Mutating a minibinder against a GlnB-like protein

The target is nitrogen fixation nifHD region GlnB-like protein 1 from Methanothermococcus thermolithotrophicus.

Target sequence: MKMIKAIVRPDKVDDIVDSLENAGYPAFTKINSVGRGKQGGLKVGEIFYDELPKTILLIAVNDDEVDEVVGLIKSSASTGNFGDGKIFIQPITEAYTIRTGETGI

Starting binder sequence: GLVVIITLSKEHAEVLRKLLDAAEAGDLTAFENYVNSFSPEEQEIVEELYELSFALVNTNESKTVTYGGEIEVKLSWDEVDWLYDYILMWRESQ

A model of the two together, with the target as the first chain:
């Protein structure tokens, strides 16, 4: 089992999610990288940044699904420019479904 | 290509070098474990470098930034991008 951690452009998220859903991967977690403070932003020096430059997508998959999901994300997320993001792949030691108590994805 | 020039303290420049070397290896788990081994003071510097890299990622221009100190560091655009992505993932793993 692997966790796919994709850091992507925020305006590509809908295209990525649609591509994953159509291929049978509808389950994911979206994390908007939020800066410090309650106002939803980041201050660096005197400059205030209201929007996050990238979004994190977390997708848990079986080992044999990794290549397909990575391929879908790459094709949906790429503009060919710097700042397109990165895909990290990390092992999942164990997973449990809370509703059933069953192991695995 | 695009270059970022940063003026840093000795301590910030040392931590930055450690982060860039670890990120170049391309192993996120090893990177996270390495940063988790840092002292609290070094991890505070990592957070400050995150804020700096966040600001730099929002620009698409060559830039000079002063962050207290006398050490001049030149970063490529790729190094800024790597710095942001790896530190972001470390912060989310906390």
């Amino acid at each position: 089992m692997k966790m796919i951690k994709a850091i992507v452009r925020p305006d590509k998220v809908d295209d990525i999610v649609d591509s994953l859903e159509n291929a049978g991967y509808p389950a994911f977690t979206k994390i908007n990288s939020v800066g410090r403070g309650k106002q939803g932003g980041l201050k660096v020096g005197e400059i205030f940044y209201d929007e996050l430059p990238k979004t994190i997508l977390l997708i848990a998959v079986n080992d044999d699904e990794v290549d397909e999901v990575v391929g879908l994300i790459k094709s949906s997320a790429s503009t060919g420019n710097f700042g397109d993001g990165k895909i990290f792949i990390q092992p999942i030691t164990e997973a449990y479904t809370i509703r059933t108590g069953e192991t695995g994805i | 290509g695009l270059v970022v020039i940063i003026t840093l303290s000795k301590e910030h420049a040392e931590v930055l070098r450690k982060l860039l070397d670890a990120a170049e290896a391309g192993d996120l788990t090893a990177f996270e474990n390495y940063v988790n081994s840092f002292s609290p003071e070094e991890q505070e510097i990592v957070e400050e470098l995150y804020e700096l890299s966040f600001a730099l990622v929002n620009t698409n221009e060559s830039k000079t930034v002063t962050y207290g100190g006398e050490i001049e560091v030149k970063l490529s655009w790729d190094e800024v991008d790597w710095l942001y992505d790896y530190i972001l993932m470390w912060r989310e793993s906390q």

Nothing here was measured at the bench; all structures and effects on binding are computed.

Round 1 makes three mutations in the binder: E51K, N58G and W77P. As far as predicted binding goes, the set is beneficial. The starting design cannot be placed reliably on the target, but this variant can. Its K51, in helix 3, rests against target L42, while P77, in helix 4, meets target F82, and the loop residue G58 grazes target F82 and G83. No single mutation can take the credit. All three are kept in the template, the best design so far, on which the next variant is built.

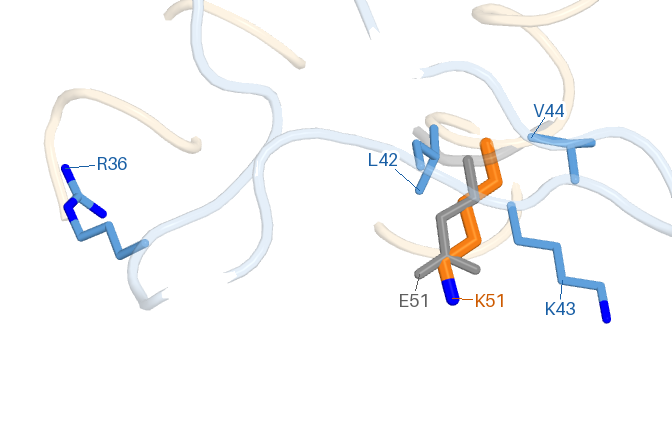
E51K near target R36, L42, K43 and V44, with the old side chain gray, the new one orange and target residues blue. Here and below, any dashes link polar atoms that lie close in one sampled model; the text goes by what most predictions agree on, which may be fewer bonds.

Round 2 tries F54S, which does essentially nothing to modelled binding. In helix 3, the phenylalanine lies against target L42, L52 and P53, whereas serine only brushes L42 and P53. Binder Y50, Y84 and L88 pick up contact with target V34, which may offset the loss of the ring. The template keeps F54.

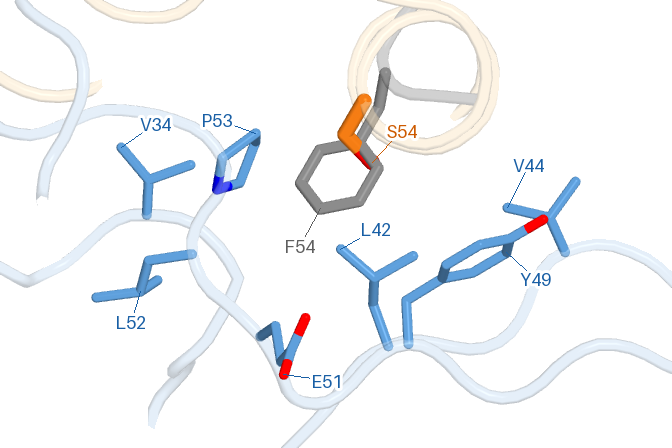
F54S with target residues including V34, L42, L52 and P53.

Round 3 examines E92A, and the computed result is parity with the template. Shortening this helix 4 side chain removes most of its contact with target I56. Binder L28 also leaves target Q90, while binder D85 and L88 reach target K54 and S33, respectively. These shifts may roughly cancel, and E92 stays.

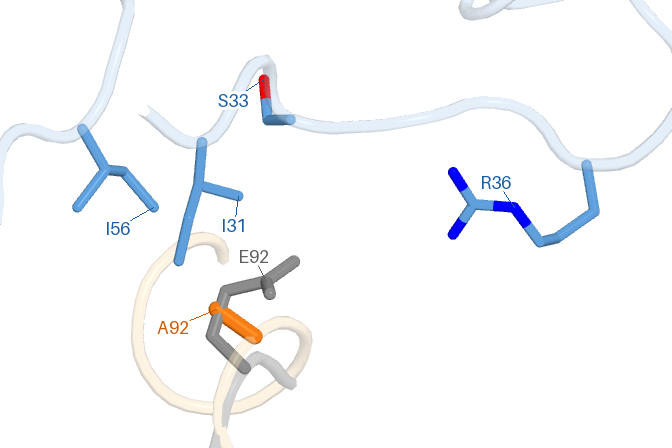
E92A beside target I31, S33, R36 and I56.

Round 4 changes the binder in two places, F54S and V57A. The predicted outcome is a large improvement. Position 54 trades its aromatic packing for a hydrogen bond between its own backbone and that of target L52. In the following loop, position 57 shifts its light contact from target K54 to L52. Binder A55, L56 and V65 settle against target L42, Y49 and V44, respectively, although binder K51 leaves L42.

Since F54S alone was neutral, V57A makes the difference, at least when serine is present. A backbone hydrogen bond requires two main chains to approach closely, and the smaller side chains plausibly allow this. Both mutations enter the template.

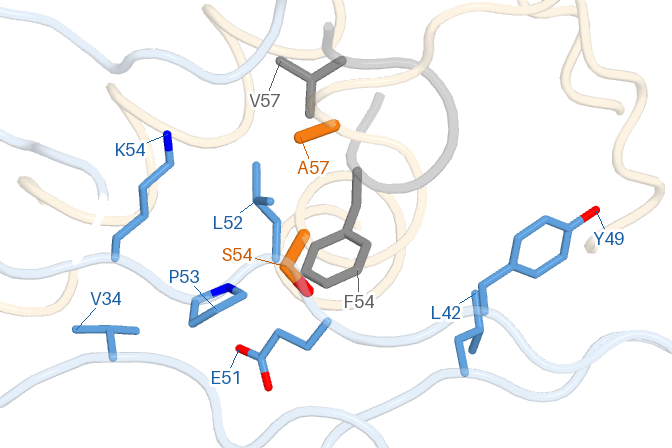
F54S and V57A with target residues including L42, Y49, L52 and K54.

In round 5, incorporating Y50M is expected to reduce affinity sharply. The tyrosine, in helix 3, makes only glancing contact with target V34, yet with methionine the binder has no dependable docked position. So light a contact does not explain the loss; perhaps the ring supports the binder's own fold. Y50 is retained.

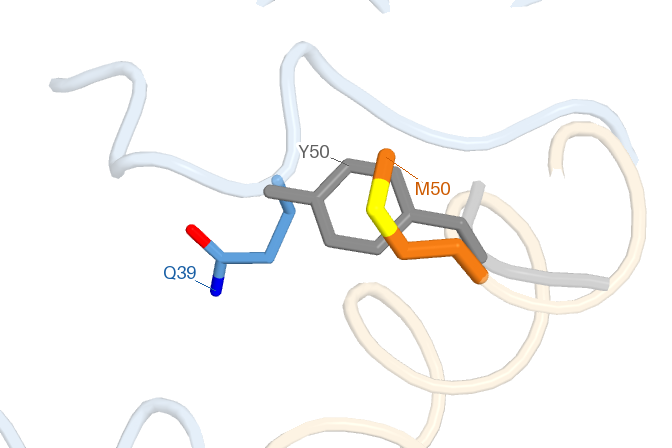
Y50M near target Q39, with the old binder laid onto the new pose.

Round 6 combines G58W, D85F and Y86M, and for predicted binding the combination is strongly detrimental. In the template, G58 sits lightly against target L52, F82 and G83. On helix 4, D85 contacts target I7, G85, K86 and F88, and Y86 shares the last two. The variant's placement is too uncertain to read contacts from. Tryptophan could crowd the loop, or the helix could lose its fit against the target's strands, but these causes cannot be separated. None of the three is kept.

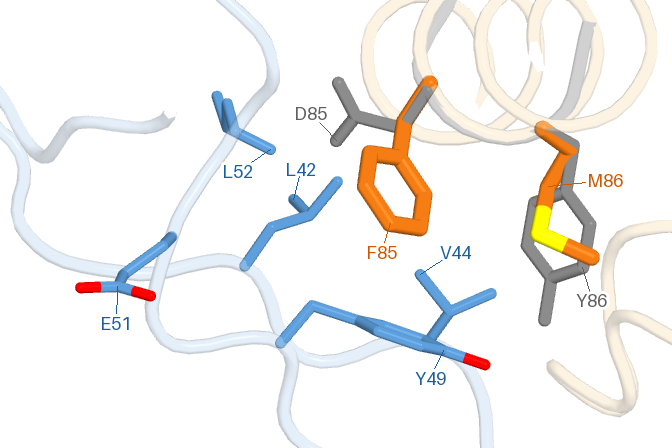
D85F and Y86M near target L42, V44, Y49, E51 and L52, with the old binder superimposed on the new pose.

Round 7 tests A55Y, which greatly reduces modelled binding relative to the template. Alanine and tyrosine at this helix 3 position both touch target L42 and Y49, but their surroundings differ. Binder L56 loses target Y49, and binder V65 loses both V44 and Y49. Binder K51 gains a hydrogen bond to target Q39 and contact with L42, apparently without making up the deficit. The bulky ring probably wedges this target loop away from its other partners. A55 stays.

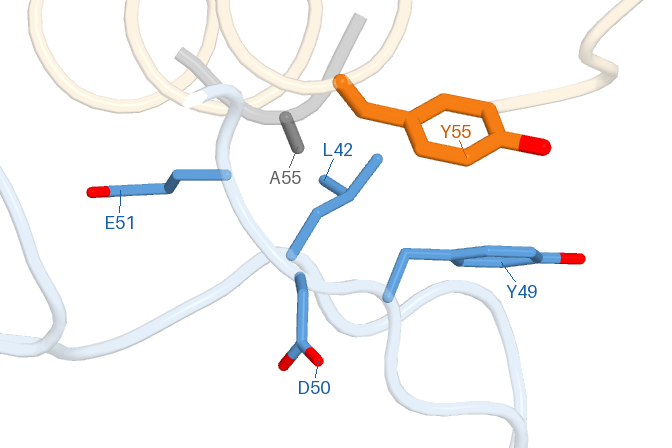
A55Y beside target L42, Y49, D50 and E51.

Round 8 examines A55K, T66I and P77V together, and the computed result is a heavy loss. Beforehand, A55 nestles against target L42 and Y49, T66 in strand 2 skims target V44, and P77 lies on target F82. Afterwards, no reliable arrangement of the complex emerges. A long lysine at 55 would fit the crowding suspected with tyrosine, but either of the other mutations could contribute. The template is unchanged.

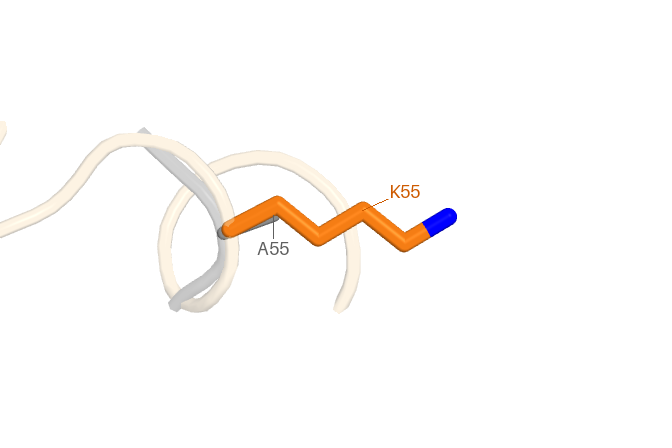
A55K with the old binder overlaid on the new pose and no target residue near enough to draw.

Round 9 makes one change, W82D, and the predicted outcome is a slight improvement. The tryptophan in helix 4 hardly reaches target K86, whereas aspartate forms a salt bridge with it. A negative charge seems to suit this lysine better than a large ring with little to rest on. Salt bridges compete with water, which may be why the gain is modest. D82 joins the template.

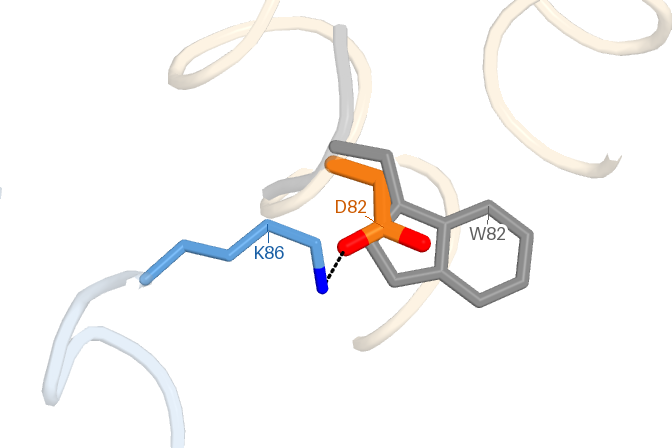
W82D beside target K86.

In round 10, incorporating Y34L is not expected to alter affinity. Neither side chain at this helix 2 position has a persistent contact with the target. Elsewhere, binder K51 gains contact with target L42 and binder D85 with target G85, to no evident benefit. The template keeps Y34.

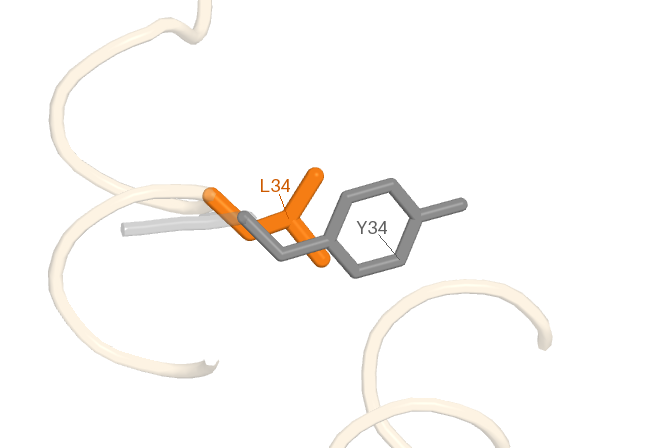
Y34L, with no target residue close enough to show.

Round 11 pairs A57V with V65E, which is highly detrimental as far as modelled binding goes. A57 sits against target L52, while valine only grazes target P53, K54 and G83. Binder S54 and Y84 both lose their hydrogen bonds to the backbone of target L52. In strand 2, V65 has no lasting contact in this template, and glutamate just reaches target I47. New contacts from binder L2 to target F82, and from binder E48 to target L42 and V44, do not rescue the variant. The result agrees with round 4 in suggesting that position 57 should be small, although V65E may share the blame. Neither mutation is kept.

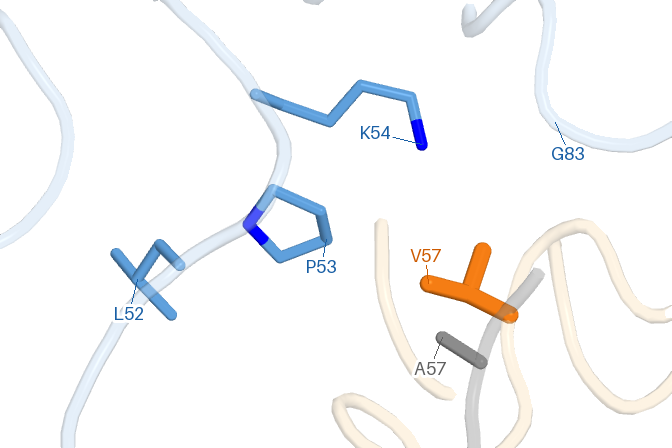
A57V beside target L52, P53, K54 and G83.

Round 12 introduces L52W and D81L, which together lower predicted binding steeply. D81, in helix 4, touches target F82 and hydrogen-bonds to the backbone of target G83. Leucine contacts both residues, but its side chain cannot make that bond, and binder P77 and D78 lose their hold on F82. In helix 3, the binder's position 52 goes from no regular contact to lying against target V44, and binder Y50, K51 and N60 also gain contacts. The missing hydrogen bond may outweigh this extra packing, though the tryptophan's effect is not isolated. The template stands.

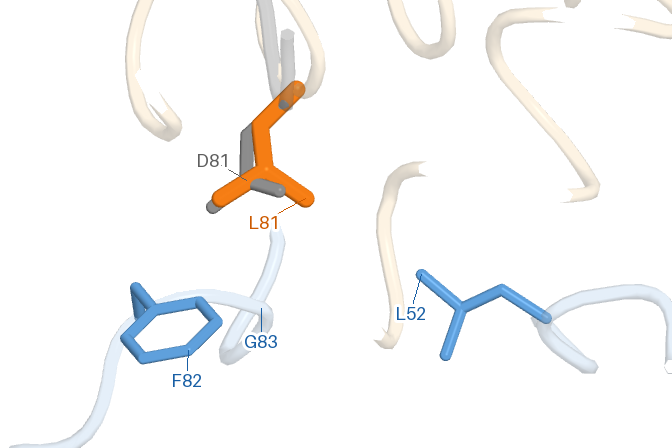
D81L beside target L52, F82 and G83.

Round 13 examines D85Y, and the computed result is a slight gain over the template. Tyrosine preserves the aspartate's contacts with target I7, K86 and F88, adds target K54 and G85, and hydrogen-bonds to the G85 backbone. A ring with a polar tip plausibly suits this mix of hydrophobic side chains and exposed main chain. The phenylalanine in round 6 came with other mutations, so it does not test whether the hydroxyl matters. Y85 is carried forward.

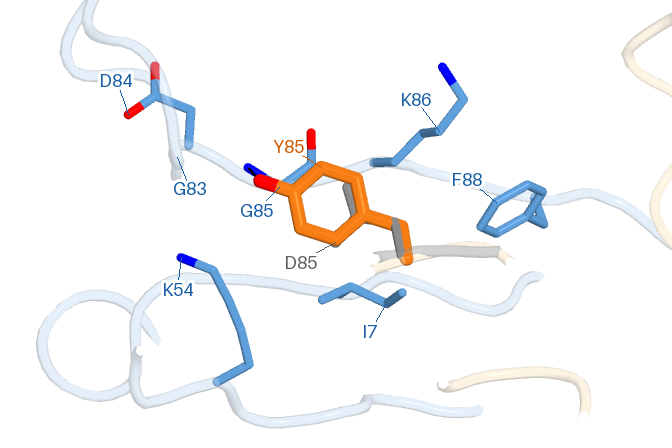
D85Y with target residues including I7, K54, G85, K86 and F88.

Round 14 changes the binder by L2P, L52I and Y85D, and the predicted outcome is essentially no change. Proline at loop position 2 gives up a faint contact with target F82, while isoleucine at 52 reaches target L42, where leucine had no stable partner. Restoring aspartate at 85 loses target K54 and the hydrogen bond to target G85. The isoleucine might compensate, or the tyrosine's small advantage may be hard to detect here. These mutations are not adopted.

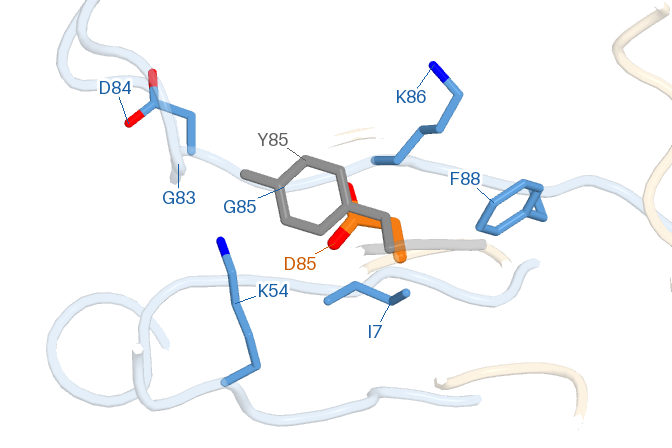
Y85D with target residues including I7, K54, G85, K86 and F88.

The best design overall is the round 13 variant, carrying E51K, F54S, V57A, N58G, W77P, W82D and D85Y. It is predicted to bind far better than the start, with a confidently modelled interface.

Final binder sequence: GLVVIITLSKEHAEVLRKLLDAAEAGDLTAFENYVNSFSPEEQEIVEELYKLSSALAGTNESKTVTYGGEIEVKLSPDEVDDLYYYILMWRESQ

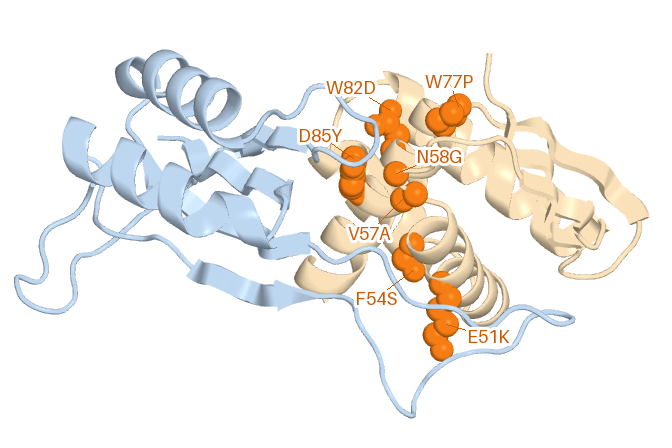
The final complex, with the target pale blue, the binder pale orange and side chains that differ from the start as orange spheres.

For this target, the predictions favor an interface built largely on binder helix 4. Aromatic and hydrophobic side chains at Y85, Y86, L88 and M89 cover the target's strands around I7, V34, I56 and F88, while binder P77 and D78 meet target F82. Acidic residues are favored where they have partners: binder D81 with the backbone of target G83, D82 with target K86 and, less critically, E92 with target N32. From helix 2, L28 adds packing, and T29 and E32 hydrogen-bond to target Q90.

Along the target loop around Y49 and L52, the predictions favor small binder residues, S54, A55 and A57, with binder S54 and Y84 hydrogen-bonding to the L52 backbone and V65 resting on target V44. They argue against bulk at binder position 55, valine at 57 and methionine in place of Y50, and more tentatively against trading the D81 hydrogen bond for hydrophobic contact.